The target was 5-formyltetrahydrofolate cyclo-ligase from Bacteroidota.

Target sequence: MLKSEARTAYLEKRARITLKQQAIWDDLLLIQVQQLPLPPLHAVFSYAAIERRKEISTDAILSYLEFRNPGMQVAYPVYDAPTSLMKAVWVDDNTLFGVNEFGISEPLEGPVAEPAELDLVFVPLLCFDERGYRVGYGKGVYDRYLKEVRQEALLVGLSYFEPVPQIADTDKFDVPLNYCITPQRIYEF

Starting minibinder sequence: SEEEIEDKLDELRYMKAKNPGDVVEAAKRILEGVPEELREYYRKRLGAIVFFVIMRMKKEAKRRQ

Co-folded model of the target and the binder:
């Protein structure tokens, strides 16, 4: 399956998800995450889910991880549209979020989290394959950022859908996941 | 029926409670009504829902400080 074909197919599949089905799948995703064998986490880079796109919220998963890892810090992306670059910004309970020109919620201020500090990155995706490669929205922002993340950091995807067998047009700059979690199981790559 | 069970899970998910014990008790009552062959599945689902509700309660209490 080509990346362009996967984008079209999986955007359509996500549009058909009902709110009731999404709630059930969110329960199951949390159950799967609780079974994931994770090292102690001090620094997690998450994303702000776009509700209208039926993106998977990390809020409950982060609450669980914070419970298991007291003192864990969480960063969120700030996107620079002219350069197509992304940085991670540390947040706390007092951090204000605003919606940027792309409709993505981002922290309005905070210290920059360096890629080398991150223990785990939640990587947004439309679909993934059985090798751990993913299809996103086609801008390559995460693949560029992930090259700067330390080698030991865990790259974790969340998906409502099972993987495709193979994405045919992966290239040398694509960064595969370490794990992807579906309602049905944990995929390790 | 599974539809009736799912409706009770939805009621629990949006339950307004003052303490975590009430949420846990409500979940136990739902589980008692689940057929044996479905009990393990719904036990896990109810555990996840209780976690969502309790975390929401803690977040709301913190915001009032």
């Amino acid at each position: 399956m080509l990346k362009s074909e996967a984008r079209t197919a999986y955007l359509e599949k996500r549009a058909r998800i009902t709110l009731k089905q999404q709630a059930i799948w969110d329960d199951l995703l949390l159950i799967q995450v609780q079974q994931l064998p994770l090292p102690p986490l001090h620094a997690v880079f998450s994303y702000a889910a776009i509700e209208r796109r039926k993106e998977i919220s990390t809020d409950a998963i982060l609450s669980y991880l914070e419970f298991r890892n007291p003192g864990m810090q969480v960063a969120y992306p700030v996107y620079d549209a002219p350069t197509s670059l992304m940085k991670a910004v540390w947040v706390d309970d007092n951090t204000l979020f605003g919606v940027n020109e792309f409709g993505i919620s981002e922290p309005l201020e905070g210290p920059v989290a360096e890629p080398a500090e991150l223990d785990l990155v939640f990587v947004p995706l439309l679909c993934f394959d059985e090798r751990g490669y993913r299809v996103g929205y086609g801008k390559g922002v995460y693949d560029r950022y992930l090259k700067e993340v330390r080698q030991e950091a865990l790259l974790v995807g969340l998906s409502y859908f099972e993987p495709v067998p193979q994405i045919a047009d992966t290239d040398k700059f694509d960064v595969p996941l370490n794990y992807c979690i579906t309602p049905q199981r944990i995929y390790e790559f | 029926s599974e539809e009736e069970i799912e409706d009770k899970l939805d009621e629990l998910r949006y339950m307004k409670a003052k303490n975590p014990g009430d949420v846990v008790e409500a979940a136990k009552r739902i589980l008692e009504g689940v057929p044996e062959e479905l009990r393990e599945y719904y036990r896990k689902r109810l555990g996840a829902i209780v976690f969502f509700v309790i975390m929401r309660m803690k977040k709301e209490a913190k915001r009032r400080q």

All structures and outcomes here were computed predictions, with no experimental check.

Round 1 put isoleucine in place of the binder's Phe51, and predicted affinity was far lower. On helix 3, the phenylalanine had rested against the target's Leu30, Ser63 and Tyr64, whereas the variant could not be placed reliably. Hydrophobicity alone was apparently no replacement for a broad, flat ring.

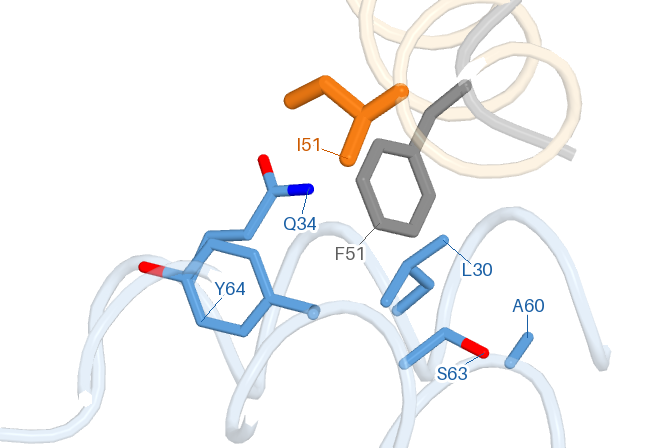
Isoleucine (orange) in place of Phe51 (gray), with target residues including Leu30, Ser63 and Tyr64 in blue. Here and below, any dashes link polar atoms that lie close in one sampled model; the description keeps to bonds found in a majority of the models.

With leucine in place of Lys44 in round 2, the modelled complex seemed more tightly bound. Both side chains touched the target's Ile31, but leucine probably suited that greasy neighbour better because it brought no charge needing water around it. This design became the incumbent.

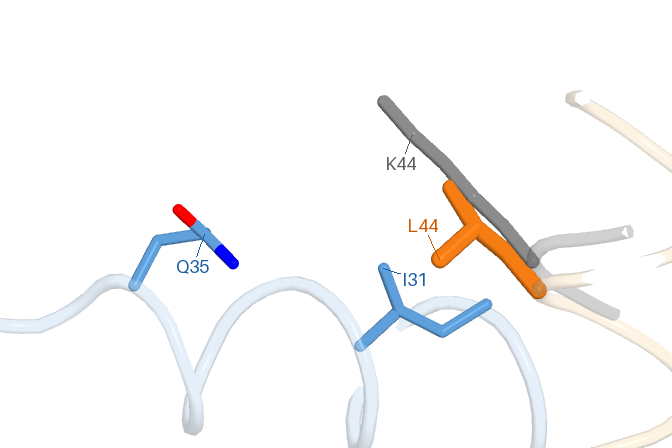
Leucine in place of Lys44, beside target Ile31 and Gln35.

In round 3, the predicted effect of tyrosine in place of Phe51 was a large reduction in binding. The incumbent's ring sat among the target's Leu30, Ala60, Ser63 and Tyr64, and the variant had no trustworthy binding mode. Tyrosine adds only a hydroxyl, so the site may have lacked either room or a hydrogen-bonding partner for it.

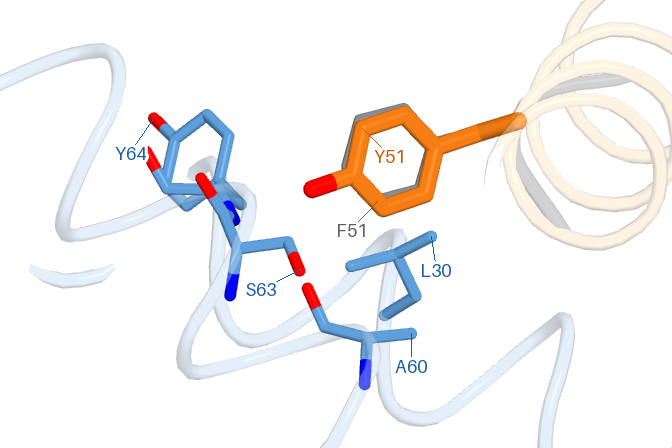
Tyrosine in place of Phe51, overlaid on the earlier pose near target Leu30, Ala60, Ser63 and Tyr64.

Round 4, arginine in place of Lys16, was a predicted regression from the incumbent. Neither residue held a lasting contact with the target from this loop. Elsewhere, the binder's Arg13, Phe51 and Phe52 lost touch with the target's Ala23, Ala60 and Asp26, respectively. Those losses may have mattered, though how the loop substitution led to them was unclear.

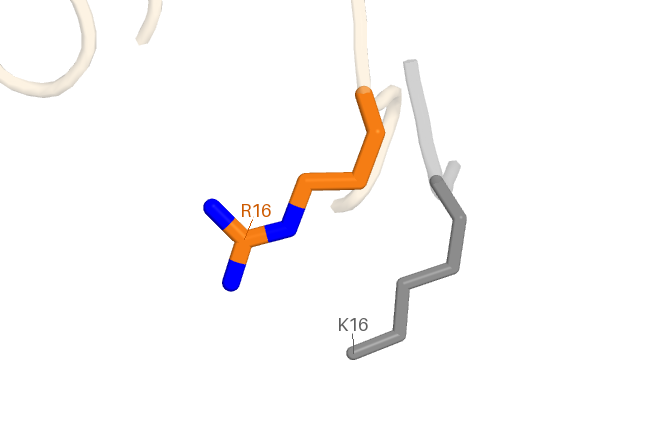
Arginine in place of Lys16, with no target residue near enough to draw.

Round 5 looked at serine in place of Arg13, glycine in place of Leu44 and tyrosine in place of Phe51, and the predicted call was much weaker binding. No dependable complex emerged. The tyrosine had already been damaging alone. Giving up Arg13's salt bridge to target Asp27 and Leu44's contact with target Ile31 could have added to the harm, but their shares could not be separated.

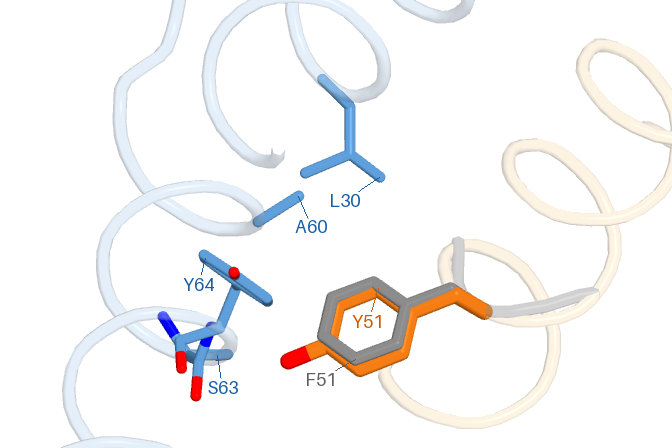
Tyrosine in place of Phe51, superimposed on the earlier pose with target Leu30, Ala60, Ser63 and Tyr64.

After arginine went in place of Phe51 in round 6, computed affinity was far lower. The binder's position became uncertain, plausibly because a flexible, charged side chain was costly to bury where the ring had met the target's Leu30, Ala60 and Tyr64.

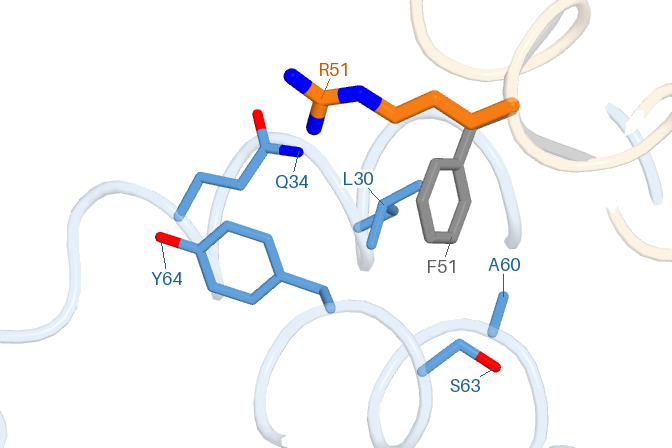
Arginine in place of Phe51, laid onto the earlier pose near target Leu30, Gln34 and Tyr64.

With isoleucine in place of Arg45 in round 7, the predicted complex seemed much more loosely bound. Arginine had done two jobs, lying against the target's Ile24 and Leu28 while forming a salt bridge with its Asp27. Isoleucine had neither the reach nor the charge, which likely explained why no convincing arrangement was found. The round 2 design remained the incumbent.

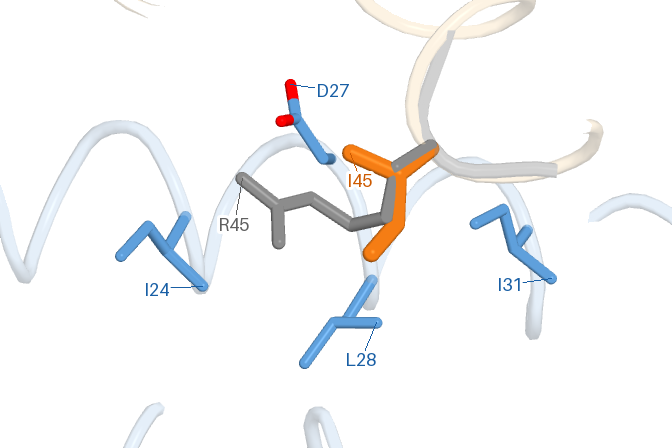
Isoleucine in place of Arg45, overlaid on the earlier pose beside target Ile24, Asp27 and Leu28.

Round 8 combined arginine in place of Lys16, glutamate in place of Lys18 and valine in place of Ala48, and the predicted effect on binding was an improvement. The two loop positions had no stable target contact before or after. Valine kept alanine's contacts with the target's Asp27 and Ile31 and also reached its Leu30.

The surrounding interface shifted too. The binder's Glu6 now met target Ile24, and its Arg45 and Ile49 gained packing against target Asp27, while its Arg13 left target Ala23 and its Phe51 left target Leu30 and Ala60. Better filling of the hydrophobic patch by valine was a reasonable guess, especially as Arg16 alone had hurt, but no variant isolated it. All three substitutions were carried forward.

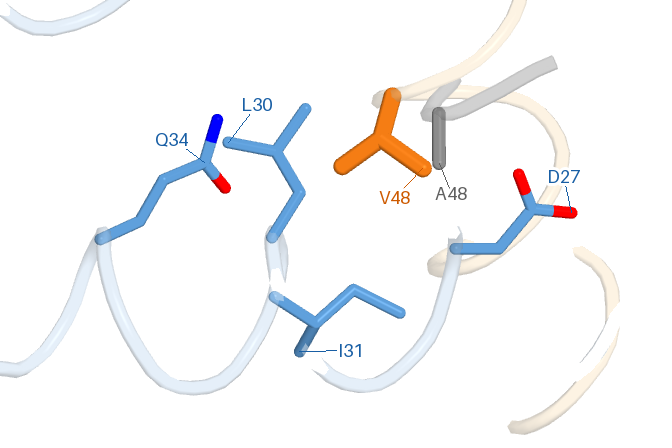
Valine in place of Ala48, with target Asp27, Leu30, Ile31 and Gln34.

Round 9, lysine in place of Asn19, gave essentially no change from the incumbent in predicted binding. Neither side chain engaged the target consistently from this loop, so the new charge presumably had nothing to act on. It was not kept.

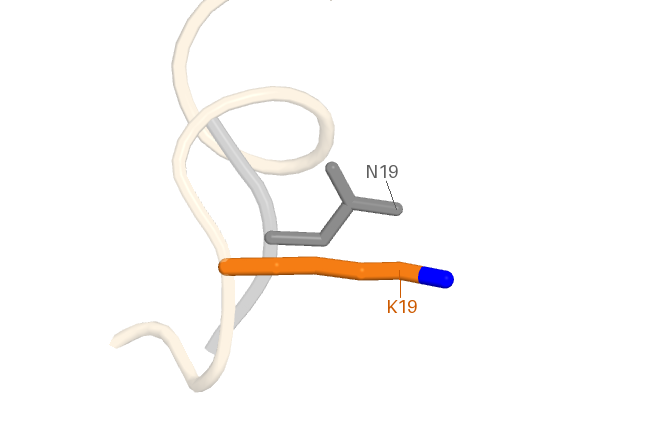
Lysine in place of Asn19, with no target residue within drawing distance.

Round 10 tried arginine in place of Glu6, proline in place of Leu44 and methionine in place of Phe51, and the prediction was sharply reduced binding. In the incumbent, Glu6 touched target Ile24, Leu44 touched target Ile31, and Phe51 now lay against target Ser63, Tyr64 and Phe67. The variant could not be positioned with confidence. Proline could have distorted helix 3, methionine lacked the ring, and arginine might have repelled the target's nearby Lys20, so no single culprit stood out.

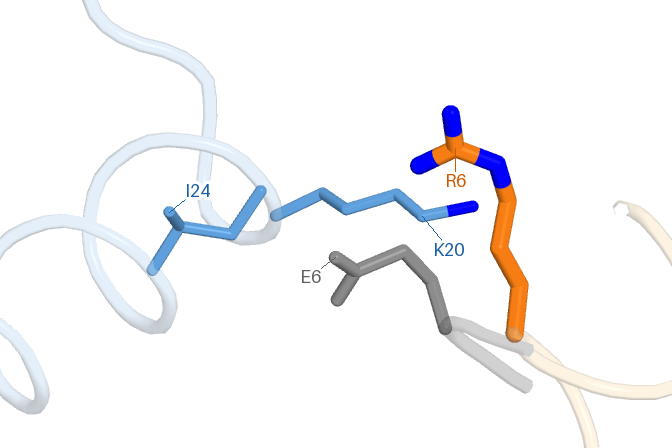
Arginine in place of Glu6, superimposed on the earlier pose near target Lys20 and Ile24.

After round 11 put valine in place of Phe52, predicted affinity was higher. In the starting design this ring had contacted the target's Asp26, Asp27, Leu30 and Ala60, but in the incumbent it only grazed Ala60. Valine just brushed the target's Leu30 and Ala60, so the contacts did not really explain the gain. Perhaps removing an underused, bulky ring let the helix sit more comfortably. The variant became the incumbent.

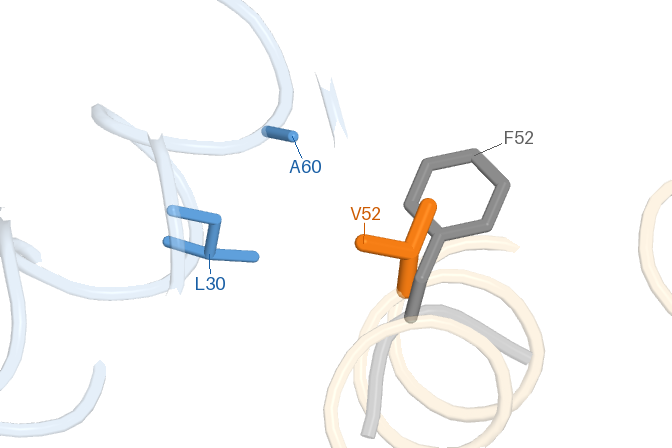
Valine in place of Phe52, next to target Leu30 and Ala60.

With tryptophan in place of Tyr41, aspartate in place of Leu44 and phenylalanine in place of Val48 in round 12, the modelled complex seemed far more loosely bound. Tyr41 had only skimmed the target's Ile24 and Leu28, while Leu44 and Val48 both covered its Ile31. The variant's placement was unreliable. A carboxylate beside that nonpolar patch and crowding from two larger side chains were both plausible causes.

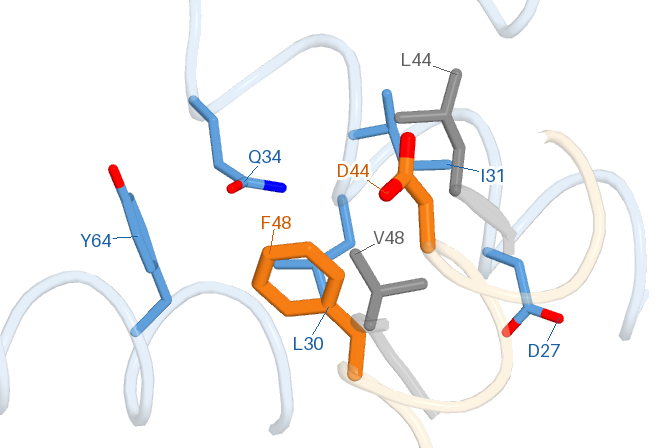
Phenylalanine in place of Val48 and aspartate in place of Leu44, with target residues including Asp27, Leu30 and Ile31.

In round 13, the computed effect of isoleucine in place of Tyr41, leucine in place of Arg45 and tyrosine in place of Phe51 was a large reduction in binding. There was no credible bound structure to inspect. Tyr41 had little contact to lose, but leucine could not replace Arg45's salt bridge to target Asp27, and Tyr51 had been harmful by itself earlier. Either might have been enough.

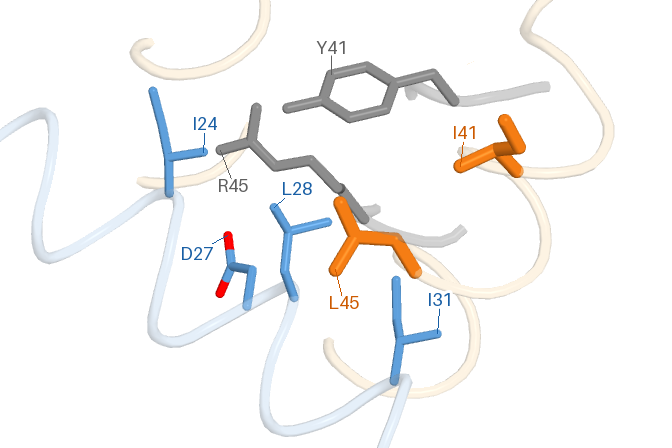
Leucine in place of Arg45 and isoleucine in place of Tyr41, laid onto the earlier pose with target Ile24, Asp27, Leu28 and Ile31.

Round 14, with lysine in place of Arg16, alanine in place of Pro20 and isoleucine in place of Val24, was predicted to bind about as well as the incumbent. These binder positions, in the loop and helix 2, made no persistent target contact in either design. That suggested Arg16 was not essential, although it was not reverted alone. The incumbent stayed.

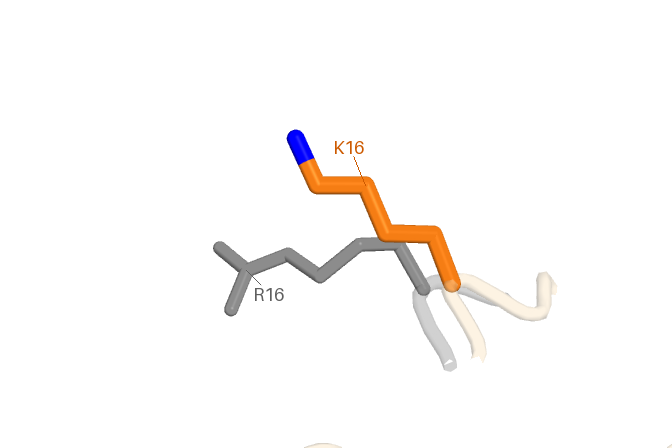
Lysine in place of Arg16, with no target residue close enough to show.

Round 15 looked at tyrosine in place of Lys59, and the predicted call was no real effect on binding. Both side chains made only glancing contact with Asp93, in a target loop. The binder's Arg63 gained a hydrogen bond to that residue's backbone, but this evidently added little, and the substitution was not adopted.

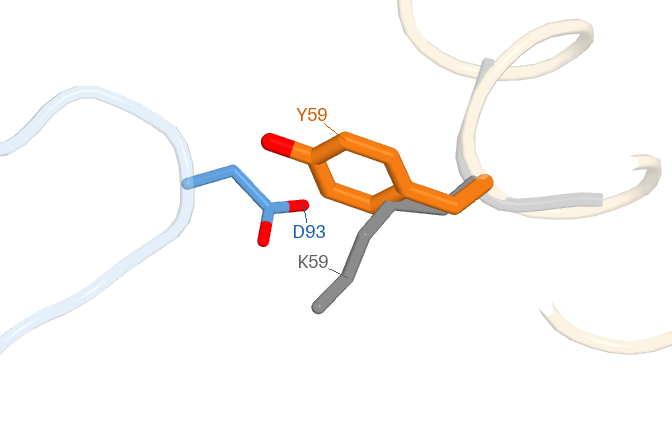
Tyrosine in place of Lys59, near target Asp93.

After round 16 put valine in place of Leu44, lysine in place of Arg45 and arginine in place of Ile49, expected affinity was far lower. Leu44 had covered target Ile31, and both Arg45 and Ile49 had met target Asp27. The variant had no well-defined position despite offering two positive charges near that aspartate. Shape and packing may therefore have mattered as well as charge, though the three effects could not be untangled.

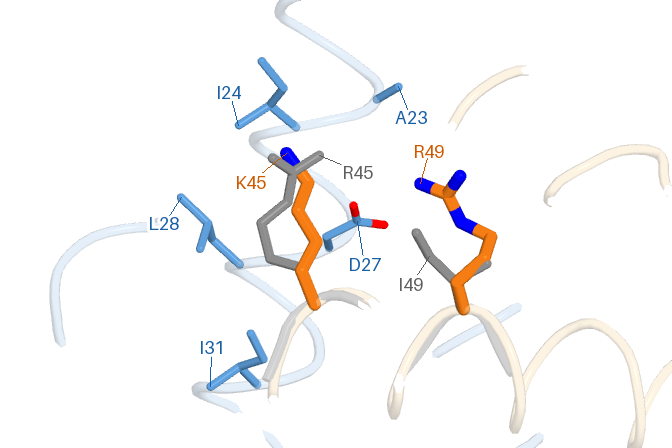
Lysine in place of Arg45 and arginine in place of Ile49, overlaid on the earlier pose near target Ala23, Ile24, Asp27 and Leu28.

The best design overall came from round 11 and was predicted to bind far better than the start, with a confidently modelled interface. It carried Arg16, Glu18, Leu44, Val48 and Val52.

Final sequence: SEEEIEDKLDELRYMRAENPGDVVEAAKRILEGVPEELREYYRLRLGVIVFVVIMRMKKEAKRRQ

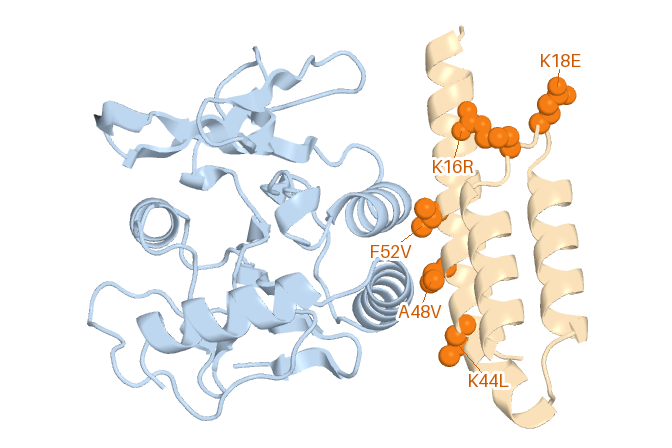
The whole final complex, with the target in pale blue, the binder in pale orange and side chains that differ from the start as orange spheres.

For this target, the predictions favored a helix 3 that laid moderately sized nonpolar side chains over the target's Leu30 and Ile31. Leucine suited binder position 44, and valine at 48 was part of a winning combination. At 52, valine beat phenylalanine once that ring had lost most of its contacts. Position 51 wanted phenylalanine, which ended up against the target's Ser63, Tyr64 and Phe67, with the binder's Met55 also touching Ser63.

Complementary charges bordered that patch in the final model. The binder's Arg13 and Arg45 paired with target Asp27, with its Ile49 packed alongside and Arg45 also covering target Ile24 and Leu28. The binder's Asp7 and Asp10 paired with target Lys20, and its Lys62 with target Asp93, although those three positions were never varied.

The predictions argued most clearly against isoleucine, tyrosine or arginine at binder position 51 and isoleucine at 45, and every combination that replaced Phe51 or Arg45 also fared badly. Glycine, proline or aspartate at 44 and a large ring at 48 looked risky, but were seen only alongside other substitutions. Changes away from the interface were often neutral, though position 16 showed that even a conservative swap there could weaken predicted binding.